Researcher: The target is the YorD domain-containing protein of the Bacillus phage SP-beta: MIQVYRYDENFIFVEPVPIEEPGEDGKYVIPENCTTIQPPSFIKPMFHPEEQKWSEVATQAEKDEILKQVEKGRVLSPLDELKFQNAQIMVQLAEAQNLIESQSKMIADLLLRLAEGGEA

The starting antibody Fv, numbered sequentially along each chain, is: VH: EVQLVQSGAEVKKPGASVKVSCKASGYDITYYGLHWVRQAPGQGLEWIGGILLFRDRTYYRRKFQGRVTMTADTSTSTVYMELSSLRSEDTAVYYCARDRSVIIIINGALAYWGQGTLVTVSS VL: DVQVTQSPSSLSASVGDRVTITCRSSQSLLDRDGKNYLSWYLHKPGKAPQLLIYDASNRASGVPDRFSGSGSGTDFTLTISSLQPEDFATYYCLQYLYVRYTFGQGTKVEIK

Folding the sequences together gives this model.
């Protein structure tokens, strides 16, 4: 038995298709619009027969929606919840550090301007 | 949190049909395969089939082909399995289980399980 | 459909023993992505099955370190390095490369 992967007239992935038995010559007959190459975990896999490869053709909006649903559907253990909270704190810390750095830069610029205006 | 809550126990006569529900919460049922697995008394686990709404596809174990139908209602986040022409050997605990993977084909391990539904077929 | 056969059908063991269970598939479960599409489950009466190992060797979240999976292609092994009282259960492998999923027939691990 083998499994092939069917695509439509626009080469977009449709479904896996098991082929239980080989043909009379002992070789499997691969249907039209099928490949033996499993699509990667793409949102909208498009097959390229010349390259024997799949590509992602989902829009950025489609990709973003799927990522949102994956995060929503993820089960968190108590340890995973703490890890997630820690990651969020680290992002907030990085943002705060960037703000402090920006404010320090403004203060330094003001001090430099004051020293320049004090040139006499 | 992901939860799968199944409908209650059923008692049916031979020849009848049963429809077991699996209500999902904590995720969108469109984007994950949902499977049905049963265990008859004294037997091992047996995969019945799976549904993937994102691709609008269902797949059934060959011995159930023609007797099983899997459907879903996205508005209630509920998947159904209907088994017809019931026989005594269909007596089993029926589980729904969610695919670990997202979206393109049914090829993920079964990470999340419902509590099980006992279906008893007797005259 | 792909056939998946477990060995042994049952075994008796004591707490602390090292236990190995094998799973053999009629077709290779290794795909071109380098992933082996085989998982292991623990099942106790009255409870839902529990995923232990996915993709042949990855421990599921919350599963103790004493559980490990190995193997590739057609031959796979679940190992319990030091059996604990809560590990007496029936264990199943599952192939999920081929769209019609197939469980092994199960291995019952009993207290000696």
């Amino acid at each position: 038995m083998i499994q092939v992967y069917r695509y439509d007239e626009n080469f977009i992935f449709v479904e896996p298709v098991p082929i239980e038995e080989p043909g009379e010559d002992g070789k499997y007959v691969i249907p039209e619009n099928c490949t033996t190459i499993q699509p990667p975990s793409f949102i909208k896999p498009m097959f390229h027969p010349e390259e024997q490869k799949w590509s992602e053709v989902a829009t950025q909006a489609e990709k973003d929606e799927i990522l949102k649903q994956v995060e929503k559907g993820r089960v968190l253990s108590p340890l995973d919840e703490l890890k997630f909270q820690n990651a969020q704190i680290m992002v907030q810390l990085a943002e705060a550090q960037n703000l402090i750095e920006s404010q320090s830069k403004m203060i330094a610029d003001l001090l430099l301007r004051l020293a320049e205006g004090g040139e006499a | 949190e992901v939860q799968l809550v199944q409908s209650g126990a059923e008692v049916k006569k031979p020849g009848a049909s049963v429809k077991v529900s699996c209500k999902a919460s904590g995720y969108d049922i469109t984007y994950y395969g949902l499977h049905w697995v049963r265990q008859a008394p004294g037997q091992g686990l047996e995969w019945i089939g799976g549904i993937l709404l994102f691709r609008d596809r269902t797949y059934y174990r060959r011995k159930f082909q023609g007797r099983v139908t899997m459907t879903a209602d996205t508005s209630t986040s509920t998947v159904y399995m209907e088994l017809s022409s019931l026989r005594s050997e269909d007596t089993a605990v029926y589980y729904c289980a969610r695919d670990r993977s997202v979206i393109i084909i049914i090829n993920g391990a079964l990470a999340y399980w419902g509590q099980g539904t006992l279906v008893t077929v007797s005259s | 459909d792909v056939q998946v056969t477990q060995s042994p059908s049952s075994l008796s063991a004591s707490v602390g023993d090292r236990v190995t269970i094998t799973c053999r598939s009629s077709q290779s479960l290794l795909d071109r992505d380098g992933k082996n599409y085989l998982s292991w489950y623990l099942h106790k009466p009255g409870k839902a099955p529990q995923l232990l190992i996915y993709d042949a060797s990855n421990r599921a979240s919350g599963v103790p370190d004493r559980f490990s999976g190995s193997g590739s292609g057609t031959d796979f092994t679940l190992t319990i390095s030091s059996l604990q009282p809560e590990d007496f259960a029936t264990y199943y492998c599952l192939q999920y490369l081929y769209v019609r999923y197939t469980f092994g027939q199960g291995t019952k691990v009993e207290i000696k």

Modeller: All structures and outcomes here are computed predictions, not experimental measurements.

Researcher: The first trial puts histidine in place of VL Val99, in CDR-L3. Is the predicted binder stronger or weaker?

Modeller: Far weaker, so valine stays. Valine rests against the target's Pro16 and Pro18, and its backbone hydrogen bonds to target Gln3. Histidine keeps these contacts and adds others with target Gln3 and Val17, but VH Tyr59 loses its hydrogen bond to target Glu15. The proline surface probably suits a small, nonpolar side chain.

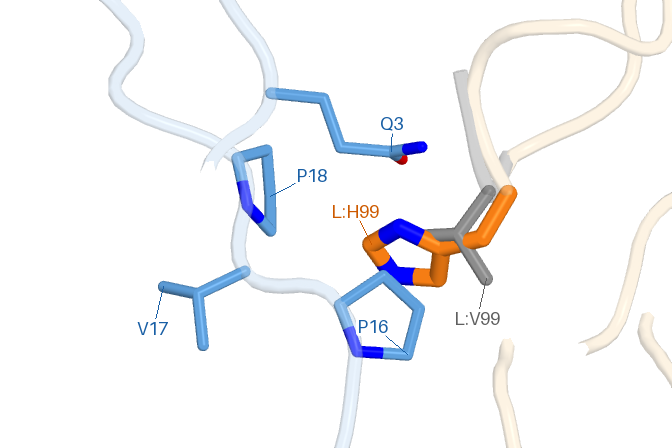
Histidine (new, orange) in place of VL Val99 (old, gray), with target Gln3, Pro16, Val17 and Pro18 (blue). Throughout, dashed lines are the polar contacts of just the one model drawn; the discussion ignores those that don't recur across predictions.

Researcher: Is the binder improved by asparagine in place of VL Arg32, in CDR-L1?

Modeller: It appears not; predicted binding hardly changes, and arginine stays. Arginine hydrogen bonds to target Thr36 and lies against target Ile37, while the shorter asparagine only grazes that stretch. Those contacts seem dispensable, though new ones, including VH Val102 against target Ile66, may compensate.

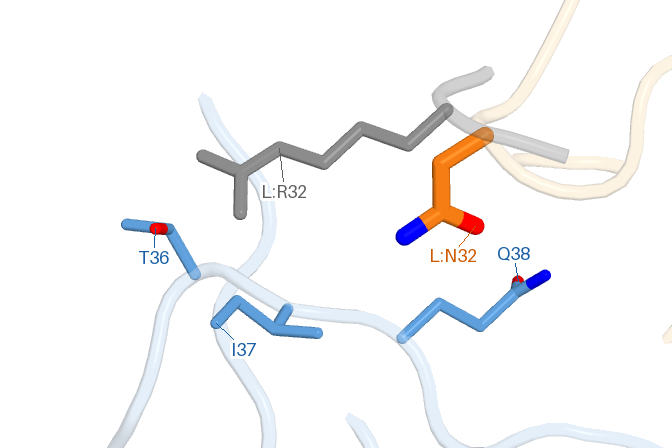
Asparagine in place of VL Arg32, with target Thr36, Ile37 and Gln38.

Researcher: Is methionine in place of VL Gln27, also in CDR-L1, an upgrade?

Modeller: No, more of a predicted sidegrade, and it is not kept. Either side chain only brushes target Met1, so polarity probably matters little at this edge of the interface.

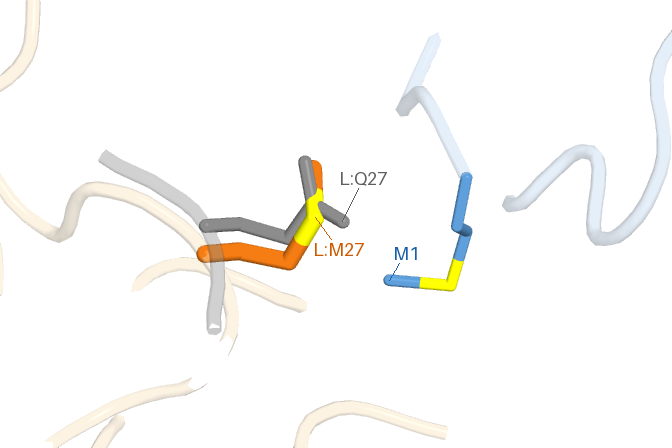
Methionine in place of VL Gln27, with target Met1.

Researcher: Will the target be bound less tightly with isoleucine in place of VH Arg57 and histidine in place of VH Tyr59, both in CDR-H2?

Modeller: Yes, far less tightly in the prediction, so both are dropped. In the parent sequence, Arg57 forms a salt bridge with target Glu15, despite the like charge of target Arg6 nearby. Tyr59 hydrogen bonds to the same glutamate and leans on target Pro16. The variant cannot be placed reliably, so a weakened hold on Glu15 is only an inference, and neither mutation can be blamed alone.

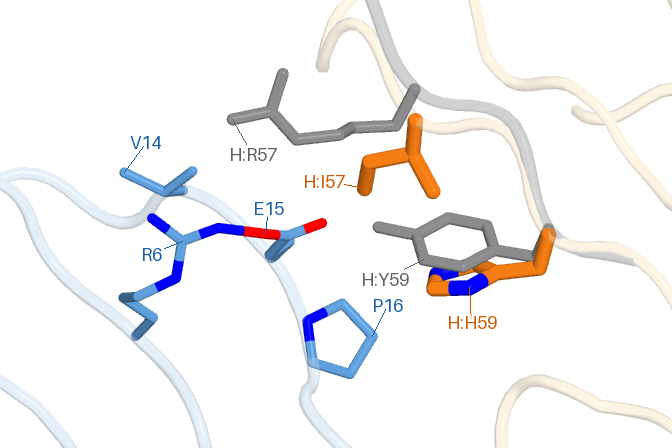
Isoleucine and histidine in place of VH Arg57 and Tyr59, overlaid on the parent pose, with target Arg6, Val14, Glu15 and Pro16.

Researcher: If we put aspartate in place of VH Tyr32, in CDR-H1, and leucine in place of VH Tyr59, do we lose affinity?

Modeller: Yes, predicted affinity falls steeply, and the parent sequence stands. Tyr32 only skims the target's Gln69, Val70 and Gly73, and the variant's pose is uncertain. Leucine cannot supply Tyr59's hydrogen bond, and both trials that replace Tyr59 fare badly. That suggests it matters, although the aspartate's charge could also hurt.

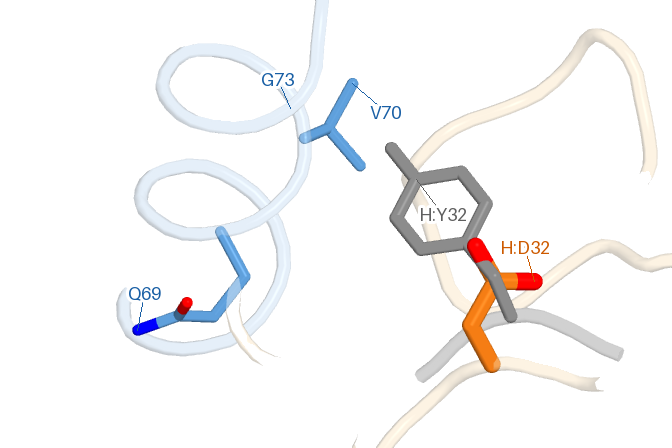
Aspartate in place of VH Tyr32, overlaid on the parent pose, with target Gln69, Val70 and Gly73.

Researcher: Does leucine in place of VH Asn107, in CDR-H3, give a stronger binder or a weaker one?

Modeller: Neither; it is predicted to bind equivalently, so asparagine remains. Asparagine hydrogen bonds to target Gln38, whereas leucine finds no lasting contact, and VL Asp31 loses its bond to Gln38 too. Either these bonds contribute little, or gains elsewhere, such as VH Tyr32 bonding to the backbone of target Gln69, offset them.

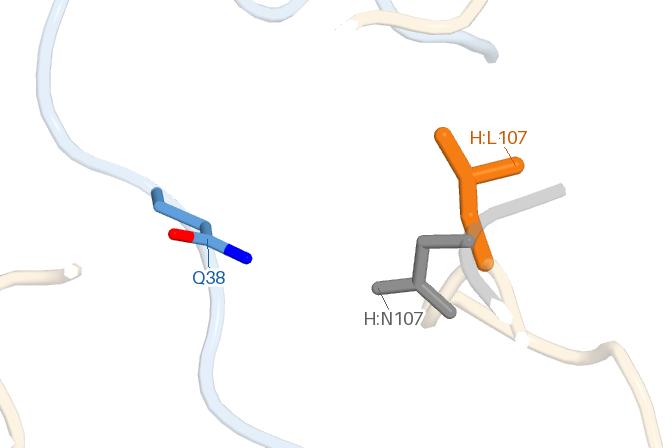
Leucine in place of VH Asn107, with target Gln38.

Researcher: Is the binder improved by tyrosine in place of VH Arg55, in CDR-H2?

Modeller: It appears not; modelled binding worsens, and arginine stays. It lies along target Phe13 and hydrogen bonds to the backbone of target Ile43. Tyrosine scarcely reaches the target's Phe13 and Val14, the pose shifts, and VH Ile104 slips off target Phe42 and Pro45. A rigid ring probably cannot mimic arginine's flexible stem and hydrogen-donating tip.

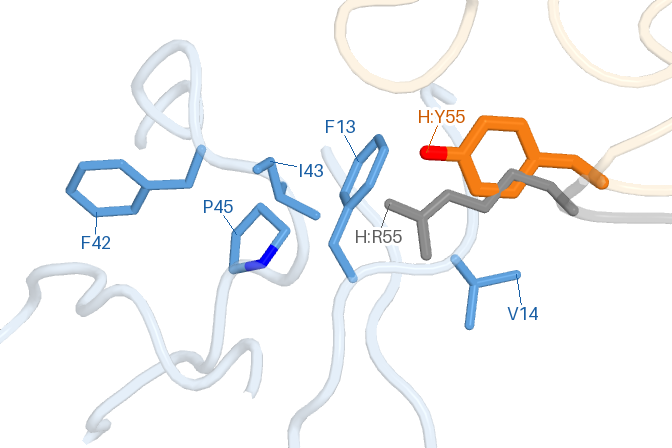
Tyrosine in place of VH Arg55, with target Phe13, Val14, Phe42, Ile43 and Pro45.

Researcher: Is histidine in place of VL Leu97, in CDR-L3, an upgrade?

Modeller: No, it is computed to be a sidegrade, and leucine stays. Both residues hydrogen bond to target Gln3 through their own backbone, which may explain why the swap is tolerated.

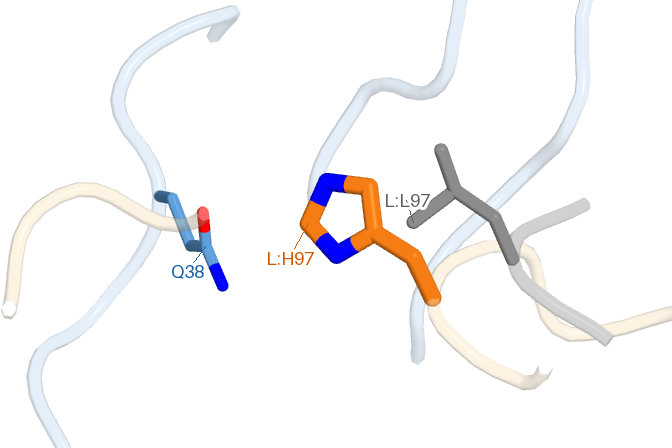
Histidine in place of VL Leu97, with target Gln38.

Researcher: Will the target be bound less tightly with phenylalanine in place of neighbouring VL Tyr98?

Modeller: No, more tightly by prediction, and this mutation joins the parent sequence. Both rings sit against the target's Met1, Ile2 and Gln3, so the hydroxyl looks unnecessary. Elsewhere contacts are only lost, including VH Tyr112 against target Val75, so the contacts do not explain the gain.

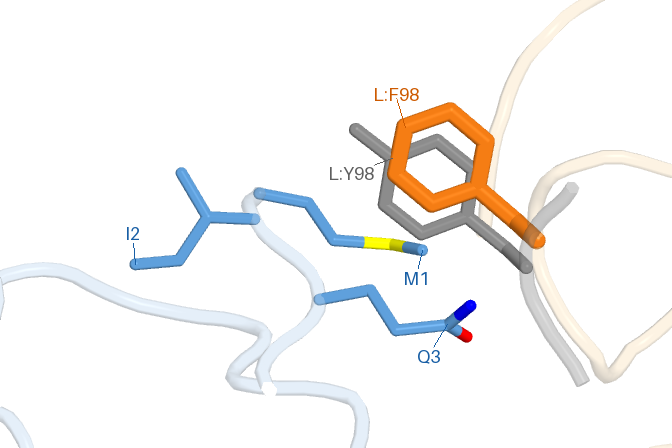
Phenylalanine in place of VL Tyr98, with target Met1, Ile2 and Gln3.

Researcher: With asparagine in place of VH Asp28, in CDR-H1, and methionine in place of VH Val102, in CDR-H3, do we lose affinity?

Modeller: No, we gain predicted affinity, and both carry forward. Aspartate hardly meets target Gln69, while asparagine hydrogen bonds to its backbone, plausibly because an amide can donate a hydrogen where a carboxylate cannot. Methionine trades valine's packing against target Val70 for glancing contact with target Ile43, Ile66 and Val70. The trial does not separate their contributions.

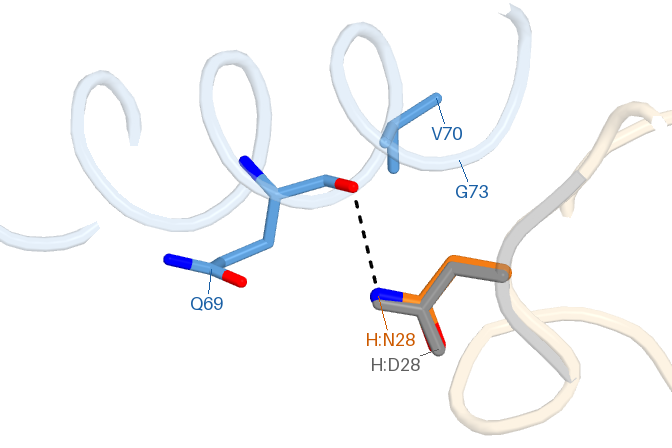
Asparagine in place of VH Asp28, with the old binder overlaid on the new pose beside target Gln69, Val70 and Gly73.

Researcher: Take phenylalanine in place of both VH Ile104, in CDR-H3, and VL Leu97. Is that stronger or weaker than the parent sequence?

Modeller: Neither; expected binding is about equal, and the pair is set aside. At VH 104, the ring keeps isoleucine's contact with target Phe42 and Ile43 but gives up target Ser41. VL 97 retains its backbone bond to target Gln3. Elsewhere, VH Arg55 gains a bond to the backbone of target Phe42, while VH Tyr59 comes away from target Pro16, so gains and losses may cancel.

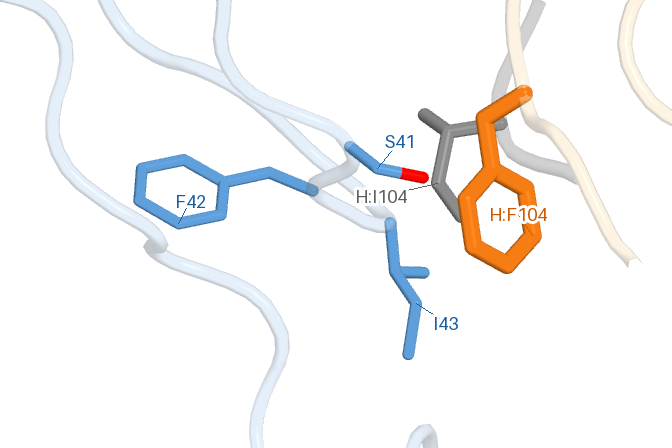
Phenylalanine in place of VH Ile104, with target Ser41, Phe42 and Ile43.

Researcher: Is the binder improved by glutamine in place of VH Tyr27, in CDR-H1?

Modeller: It appears not; predicted binding worsens, so tyrosine stays. Its backbone hydrogen bonds to the backbone of target Gly73, which glutamine merely brushes. The ring may hold the loop in the shape that bond requires.

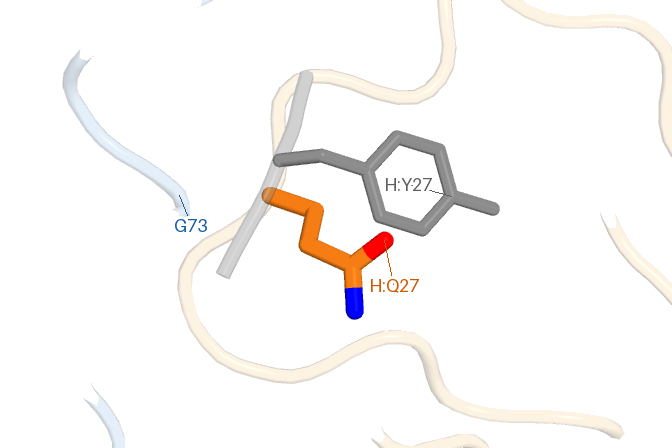
Glutamine in place of VH Tyr27, with the old binder overlaid on the new pose beside target Gly73.

Researcher: Is putting tyrosine back in place of VL Phe98 an upgrade?

Modeller: No, a sidegrade in the prediction, and phenylalanine is retained. Either ring again covers the target's Met1, Ile2 and Gln3. Phenylalanine's earlier advantage does not show in this parent sequence, so it may depend on context.

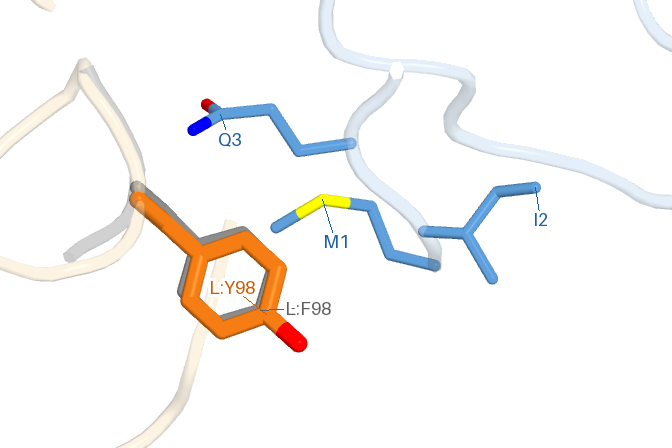
Tyrosine in place of VL Phe98, with target Met1, Ile2 and Gln3.

Researcher: Will the target be bound less tightly with phenylalanine in place of VH Ile104 alone?

Modeller: No, it is modelled as bound more tightly, and the mutation is adopted. The ring again leaves target Ser41 and settles on target Phe42 and Ile43, a nonpolar patch that plausibly suits a broad aromatic face. VH Arg55 gains its bond to the Phe42 backbone, and VH Ile105 exchanges target Gln38 for Tyr5. This suggests that phenylalanine at VL 97 masks the benefit in the paired trial.

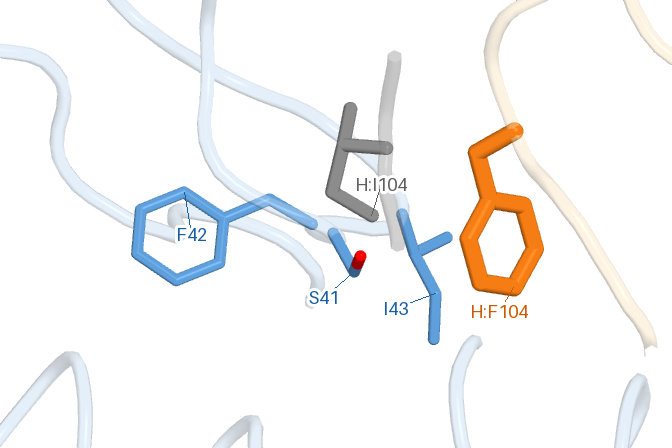
Phenylalanine in place of VH Ile104, beside target Ser41, Phe42 and Ile43.

Researcher: If we put tyrosine in place of VL Asp31 and asparagine in place of VL Asp33, in CDR-L1, do we lose affinity?

Modeller: Yes, computed affinity falls, and both aspartates stay. Asp31 lies against target Gln38 and hydrogen bonds to it; tyrosine still touches it but bonds to its backbone instead. Position 33 only grazes Gln38 either way. VH Asn107 also loses its bond there, though other trials tolerate that. Added bulk or lost negative charge could be responsible, and neither mutation is isolated.

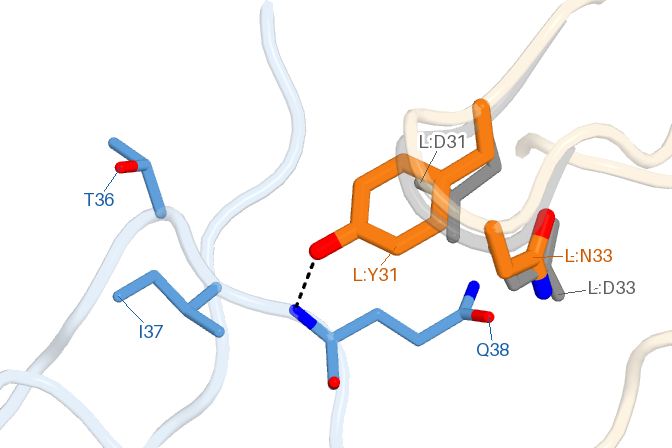
Tyrosine and asparagine in place of VL Asp31 and Asp33, with the old binder overlaid on the new pose beside target Thr36, Ile37 and Gln38.

Researcher: Which design is best overall?

Modeller: The one carrying VH Asn28, Met102 and Phe104 with VL Phe98. It is predicted to bind far better than the start, with a confidently modelled interface in which VH Met102 now rests on target Phe84. Its sequence is: VH: EVQLVQSGAEVKKPGASVKVSCKASGYNITYYGLHWVRQAPGQGLEWIGGILLFRDRTYYRRKFQGRVTMTADTSTSTVYMELSSLRSEDTAVYYCARDRSMIFIINGALAYWGQGTLVTVSS VL: DVQVTQSPSSLSASVGDRVTITCRSSQSLLDRDGKNYLSWYLHKPGKAPQLLIYDASNRASGVPDRFSGSGSGTDFTLTISSLQPEDFATYYCLQYLFVRYTFGQGTKVEIK

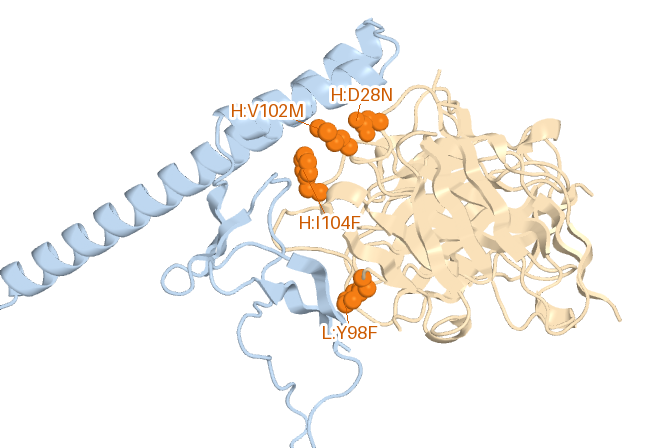
The final complex, with the target pale blue, the binder pale orange and side chains that differ from the start as orange spheres.

Researcher: What does this target want from a binder?

Modeller: The predictions favor phenylalanine at VH 104 against target Phe42 and Ile43, and compact valine at VL 99 against target Pro16 and Pro18. In CDR-H2, they favor arginine at VH 55 for target Phe13 and the nearby backbone, and VH Arg57 with Tyr59 around target Glu15. Along the target's helices, they favor VH Tyr27 and the pairing of VH Asn28 with Met102. At VL 98, phenylalanine serves at least as well as tyrosine against the target's N-terminus.

VL 27, VL 32 and VH 107 tolerate the mutations tried. The predictions argue against histidine at VL 99, tyrosine at VH 55, glutamine at VH 27, disturbing the partners of target Glu15, replacing VL Asp31 and Asp33 together, and probably phenylalanine at VL 97 alongside VH Phe104.